Interviewer: The target is a DUF3263 domain-containing protein from Williamsia: MYASTRIQQHIARWTPDRYDTAMIEFALQWQYFGGGDAAEIFETFGLPERHYFQRLLGWMSADGVPGVDDDARCRITEVCHRRLAA

The starting nanobody, numbered sequentially along its chain, is: QVQLVESGGGVVQTGDSLMLSCTVSGHTSNIDTMGWFRQTPRKQREFVAAINVEFDSAIYGNSVKGRFTVSRDNAKNMVYLRMNSLKPEDTAVYFCAVNVRVGVSMLRPENYDYWGQGTQVTVSS

A model of the two together, with the target as the first chain:
Amino acid sequence: MYASTRIQQHIARWTPDRYDTAMIEFALQWQYFGGGDAAEIFETFGLPERHYFQRLLGWMSADGVPGVDDDARCRITEVCHRRLAA
Amino acid sequence: QVQLVESGGGVVQTGDSLMLSCTVSGHTSNIDTMGWFRQTPRKQREFVAAINVEFDSAIYGNSVKGRFTVSRDNAKNMVYLRMNSLKPEDTAVYFCAVNVRVGVSMLRPENYDYWGQGTQVTVSS
């Protein structure tokens, strides 16, 4: 539960399903380590690497992702662009 | 809760094909992954195959890739394992399992929340 005024608005405008939540948590876990390898992403979510990073990039480009501060948003966005360019 | 019942096990010859079925019943709305594992005496459960319900994507253990196919029938709440080109080393008790937790590896038996009782597959030389 995101409880501040900014986080309250974030929660009110976005109600993540458990899939969205899990993918964002995974992205936060791996933000300093290149975003996680393709095998682990597929083993965890059943998604090819490209689909996973496309979904993440879409979320990071939108307003208000719960639990993701501006620094993490920038790092995850950079990771997504790097992984999608490869 | 969730109940799983495997069927289709038996004794076959090297090179034969066999299809296992798993009937999944109960509170199935939160299932994320349906998997197959196998076990021989004195060994840990080995990952065989799994299918993700959201994306219908399948993943296979290295020892069975190319020979086994996992599939499901959403309308019947069934998951299947088609086993082709069977070898004596495929002899094991085969277990159906489901995982209701998103964000954990499909390969690890400890991530599966509900298990069937198993069906024996024996492949003769």

Designer: All the structures and binding outcomes here come from a prediction model, and none is measured.

Interviewer: What happens with N52->F, in the binder's CDR2?

Designer: It is a much poorer predicted binder. N52 hydrogen-bonds to the target's Y19, which a phenylalanine side chain cannot do. But the model cannot place the changed binder reliably, so the cause is uncertain. The starting sequence remains the parent, the design on which changes are made.

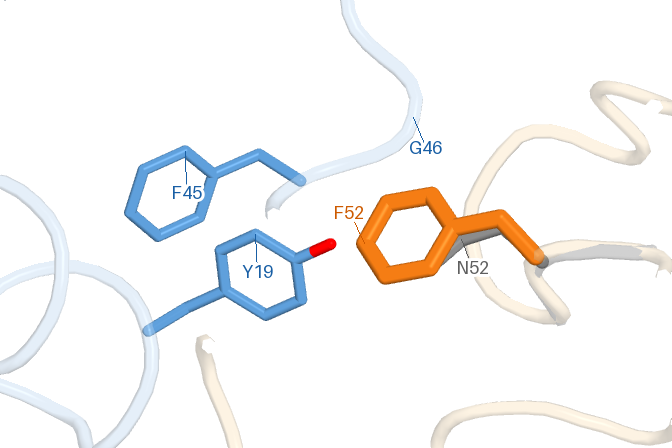
N52->F, with the old side chain gray, the new one orange, and target residues Y19, F45 and G46 blue. The close-ups each come from a single predicted structure, whose polar contacts are dashed; the text goes by what most predictions agree on, which may be fewer bonds.

Interviewer: And S105->N, in CDR3?

Designer: That is predicted to stabilize the complex, and it becomes the parent. Serine only brushes the target's E43 and T44. Asparagine lies against E43 and hydrogen-bonds to both E40 and E43, so its longer reach probably brings a donor to these acidic residues.

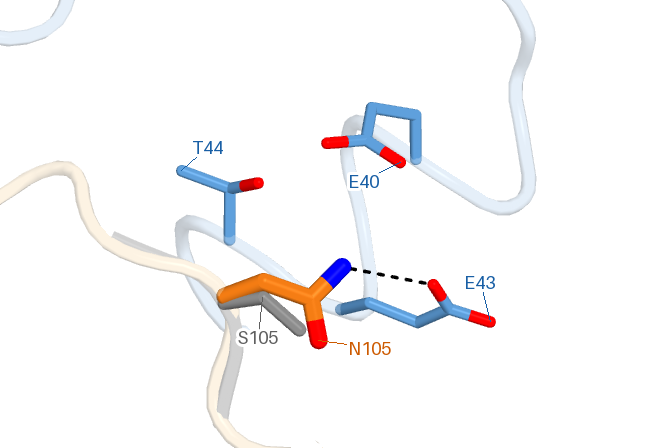
S105->N beside target residues E40, E43 and T44.

Interviewer: What about N105->Q at the same position?

Designer: It gives a poorer predicted binder, so N105 stays. Glutamine makes the same kinds of contact with the target's E40 and E43, leaving the drop unexplained. Its extra flexibility may be a cost.

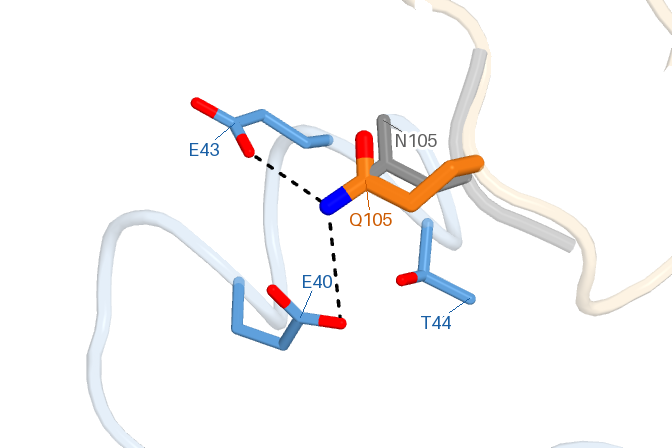
N105->Q beside target residues E40, E43 and T44.

Interviewer: How does A58->L in CDR2 fare?

Designer: This design is a better predicted binder and is carried forward. Alanine and leucine both just graze the target's F42, so the contacts do not account for the gain.

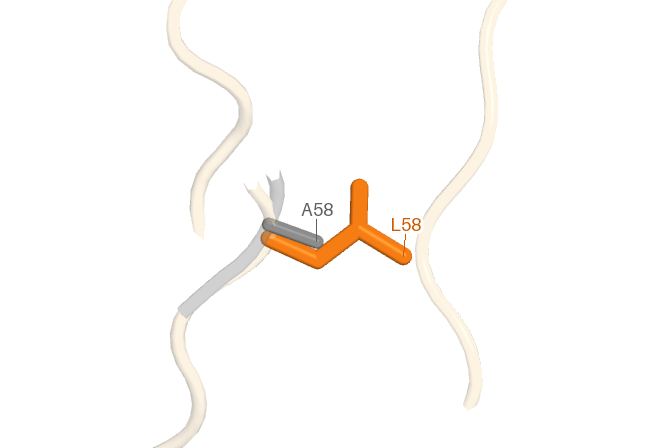
A58->L, with no target residue near enough to be drawn.

Interviewer: What does N52->F do in this parent?

Designer: It is predicted to destabilize the complex greatly and is dropped. N52 now has only a glancing contact with the target's F45, yet phenylalanine again leaves no dependable binding arrangement. Losing a hydrogen bond to the target's Y19 is therefore unlikely to be the whole explanation.

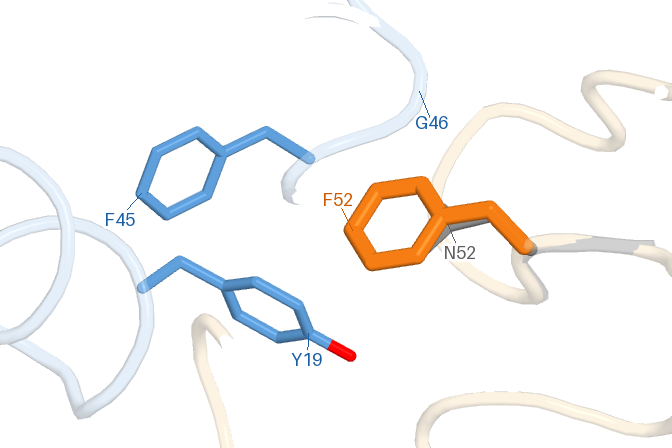
N52->F near target residues Y19, F45 and G46.

Interviewer: And V102->E, in CDR3?

Designer: The result is a far poorer predicted binder, so valine stays. V102 nestles against the target's R18, Y19 and A22, while the glutamate design has no reliable placement. Despite the nearby arginine, this spot probably suits a nonpolar group, since burying a charge is costly.

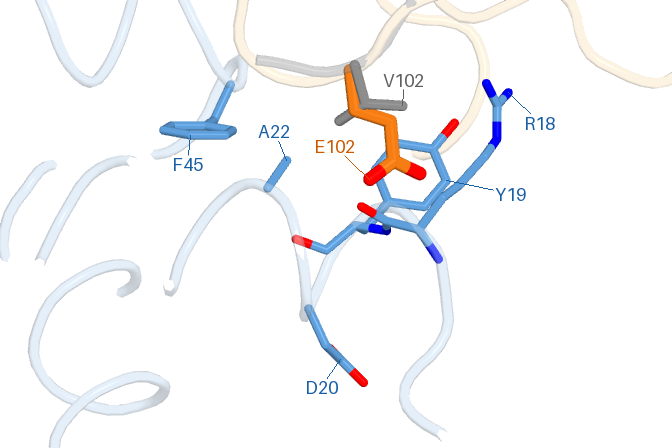
V102->E among target residues R18, Y19, D20 and A22.

Interviewer: What about N52->Y?

Designer: It too is a much poorer predicted binder, and the parent stands. Asparagine's faint contact with the target's F45 gives way to a complex the model cannot settle. An aromatic ring seems hard to accommodate amid this parent's surrounding residues.

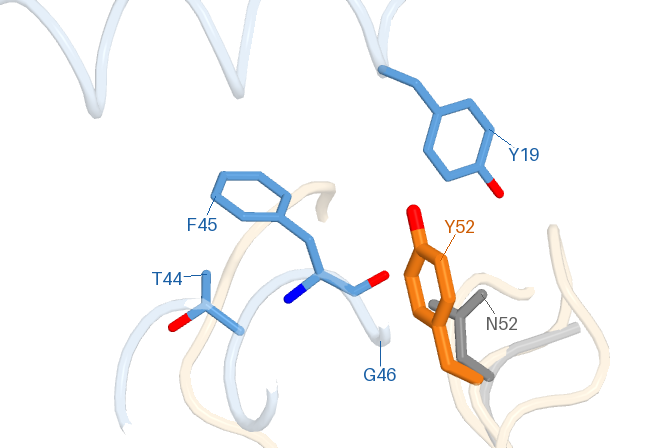
N52->Y near target residues Y19, T44, F45 and G46.

Interviewer: In CDR1, what does D32->V do?

Designer: It is predicted to stabilize the complex, and this design becomes the parent. Aspartate hydrogen-bonds to the target's Y19, whereas valine rests against it. Covering the tyrosine with an uncharged side chain may be worth more than that bond.

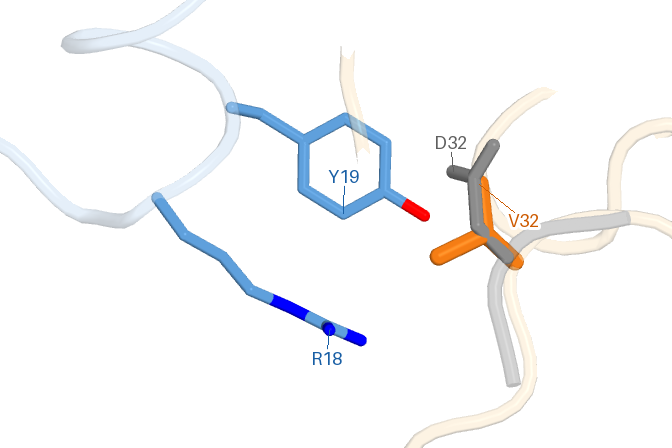
D32->V beside target residues R18 and Y19.

Interviewer: And V32->T?

Designer: Predicted binding is about the same, and V32 is retained. Threonine has a similar branched shape and also sits against the target's Y19, while the binder's N52 gains contact with the target's G46. The position appears to tolerate a hydroxyl.

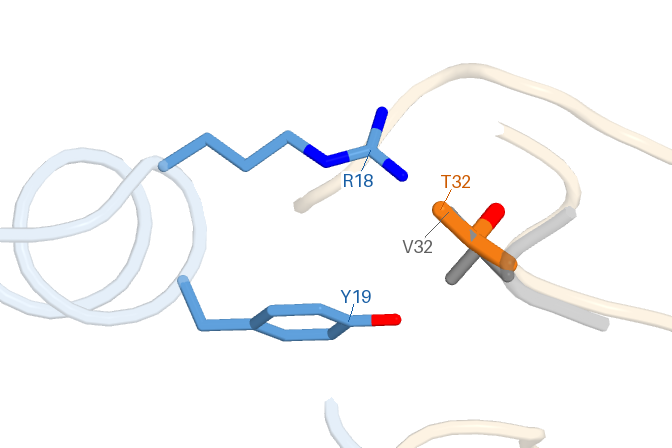
V32->T beside target residues R18 and Y19.

Interviewer: How does S57->L in CDR2 turn out?

Designer: It is predicted to destabilize the complex severely, so serine stays. S57 fits against the target's F42 and G46 and hydrogen-bonds to the G46 backbone. Leucine touches G46 and L47 but has no hydroxyl for that bond, which probably matters. The binder's I59 also loses the target's E43, and a new salt bridge from binder R108 to target E40 does not compensate.

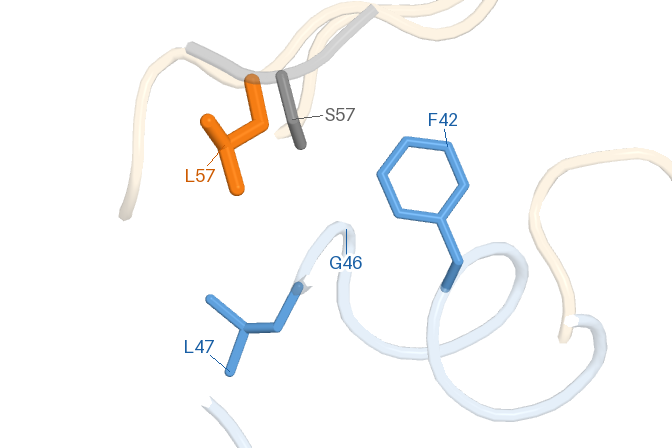
S57->L beside target residues F42, G46 and L47.

Interviewer: What about I59->V in CDR2 together with L107->G in CDR3?

Designer: The pair makes a much poorer predicted binder and is discarded. Both original side chains lean on the target's E43. Valine keeps only the contact with the target's F42, and glycine has no lasting contact, although binder R108 gains a salt bridge to target E40. Uncovering E43 may be the cost, but neither change can be blamed alone.

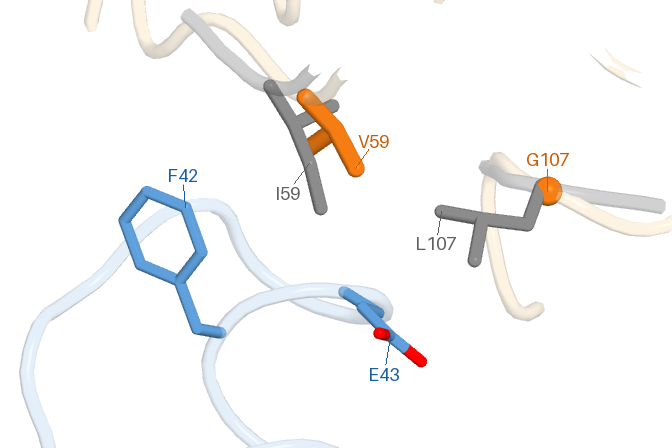
I59->V and L107->G with target residues F42 and E43.

Interviewer: And E54->I in CDR2 with N105->L?

Designer: Together they are predicted to destabilize the complex greatly, and neither is kept. Isoleucine touches the target's Y19, as glutamate does. Leucine stays against the target's E43 but gives up the hydrogen bonds to E40 and E43. That loss is a plausible cause, though the two changes are not separated.

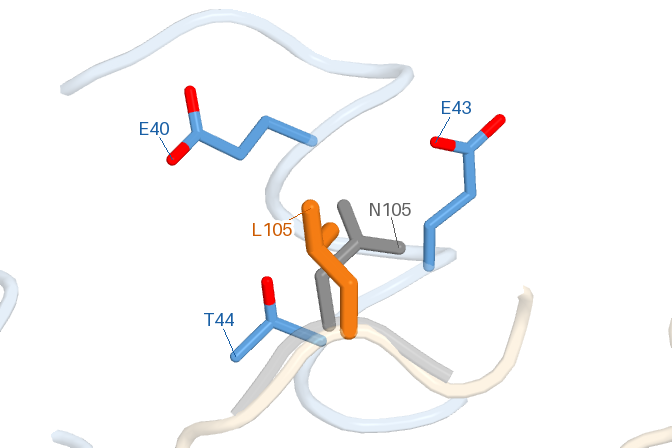
N105->L beside target residues E40, E43 and T44.

Interviewer: What happens when T33->S in CDR1 accompanies N52->F?

Designer: That is a better predicted binder, and both changes enter the parent. Where N52 merely skims the target's Y19 and F45, phenylalanine settles against Y19, F45 and G46, a surface well suited to a ring. Binder position 33 has no persistent target contact before or after. The smaller serine may make room for a ring that fares badly in earlier designs, but those also lack V32, so the credit cannot be assigned.

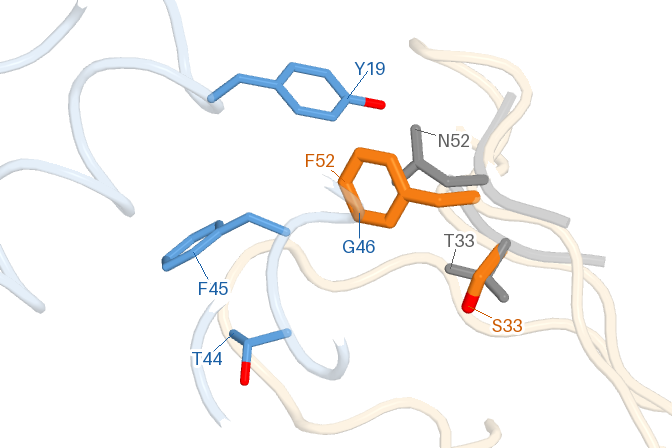
T33->S and N52->F with target residues Y19, T44, F45 and G46.

Interviewer: What does F52->D do from there?

Designer: It yields a far poorer predicted binder, so F52 stays. With the ring that covers the target's Y19, F45 and G46 gone, the model finds no convincing complex. A short, charged side chain is probably ill matched to that largely aromatic patch.

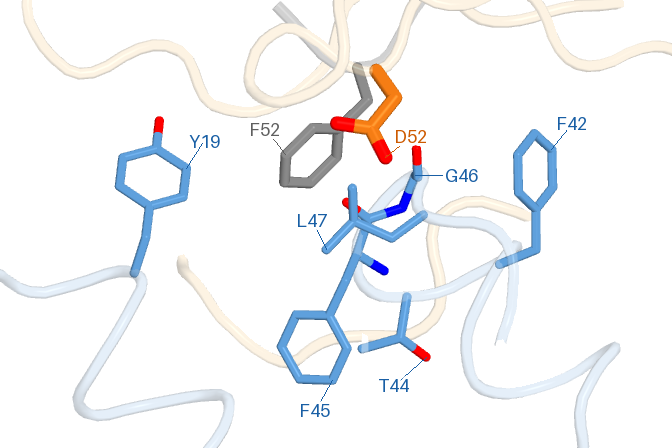
F52->D among target residues including Y19, F45 and G46.

Interviewer: How about F55->I in CDR2 with N105->H?

Designer: This combination is predicted to destabilize the complex strongly and is set aside. F55 spans the target's M23, L47 and R55, while isoleucine reaches only L47. Histidine still touches and hydrogen-bonds to the target's E43 but loses E40.

Elsewhere, binder F52 parts from target Y19, and binder M106 no longer rests against target E43. Binder E54 gains a salt bridge to target R55, and binder V102 meets target F45, without making up the difference. Either change could be responsible.

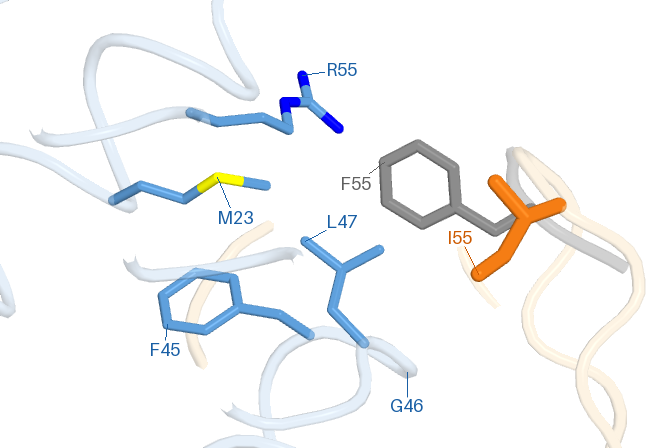
F55->I among target residues including M23, L47 and R55.

Interviewer: And L107->Y?

Designer: It is a much poorer predicted binder, so leucine remains. Tyrosine still lies against the target's E43, but the binder's I59 and M106 stop doing so, and binder S57 loses target F42. The larger ring may push its neighbours out of position.

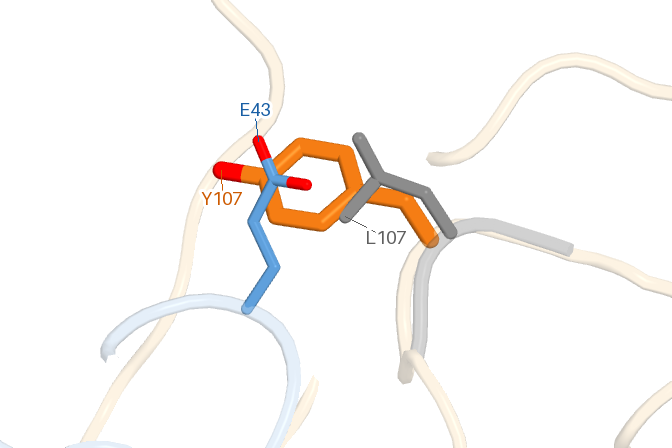
L107->Y beside target residue E43.

Interviewer: What about V104->S with N105->D, both in CDR3?

Designer: They are predicted to destabilize the complex greatly, and the parent is unchanged. V104 only grazes the target's E43 and T44, while N105 hydrogen-bonds to E40 and E43. The new design cannot be placed with confidence. Repulsion between aspartate and those glutamates is a likely reason, though the serine may contribute.

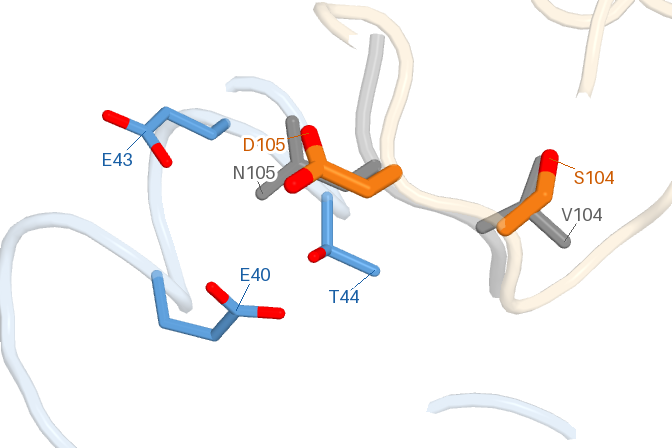
V104->S and N105->D with target residues E40, E43 and T44.

Interviewer: And S57->R?

Designer: That is a poorer predicted binder and is not kept. Arginine still touches the target's G46 but loses F42 and the hydrogen bond to the G46 backbone. As with leucine, a larger residue seems unable to reproduce serine's close fit.

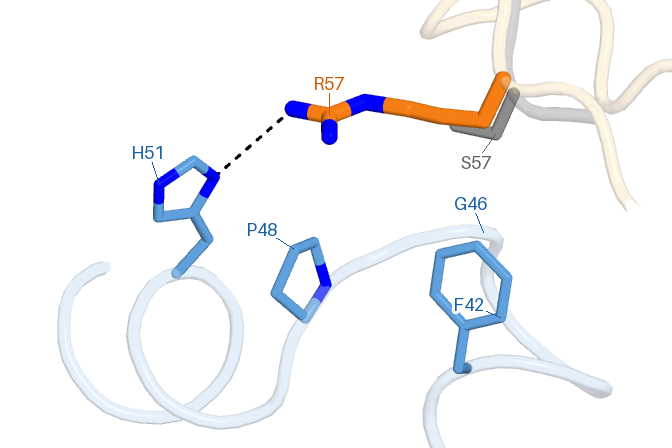
S57->R near target residues F42, G46, P48 and H51.

Interviewer: Which design is best overall?

Designer: The one carrying D32->V, T33->S, N52->F, A58->L and S105->N. It is a far better predicted binder than the start, with a confidently modelled interface. Its sequence is: QVQLVESGGGVVQTGDSLMLSCTVSGHTSNIVSMGWFRQTPRKQREFVAAIFVEFDSLIYGNSVKGRFTVSRDNAKNMVYLRMNSLKPEDTAVYFCAVNVRVGVNMLRPENYDYWGQGTQVTVSS

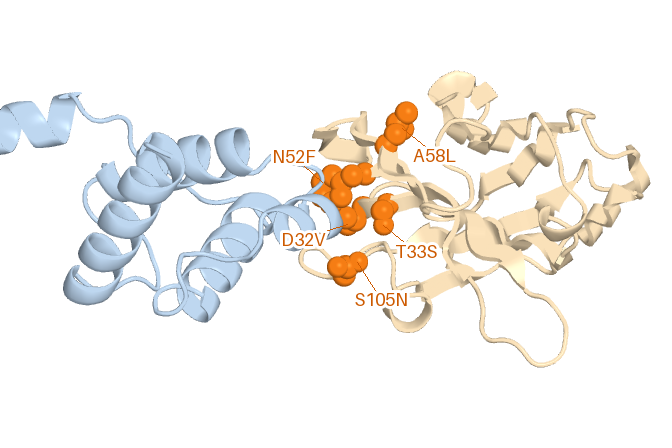
The whole final complex, with the target pale blue, the binder pale orange, and side chains that differ from the start as orange spheres.

Interviewer: What does this target want from a binder?

Designer: The predictions favor uncharged cover for the target's Y19 and its neighbours. In the binder, that means valine or threonine at 32, valine at 102, and phenylalanine at 52, which is favored only in the company of V32 and S33. Binder F55 extends the cover to the target's M23, L47 and R55, while a small serine at 57 bonds to the target's G46 backbone. Binder L58 is favored for reasons the contacts do not show.

At the target's acidic E40 and E43, the predictions prefer a compact, neutral donor, asparagine at binder position 105. The binder's I59, M106 and L107 surround E43, and its R108 pairs with E40. Backbone hydrogen bonds link binder N30 and V100 to target R18, and binder M106 to target E43.

In the binder, the predictions argue against acidic residues at 52 or 102, bulky ones at 57, glutamine at 105 and tyrosine at 107. Shrinking 55, 59 or 107, or putting leucine, histidine or aspartate at 105, also looks unfavorable, though that evidence comes only from paired changes.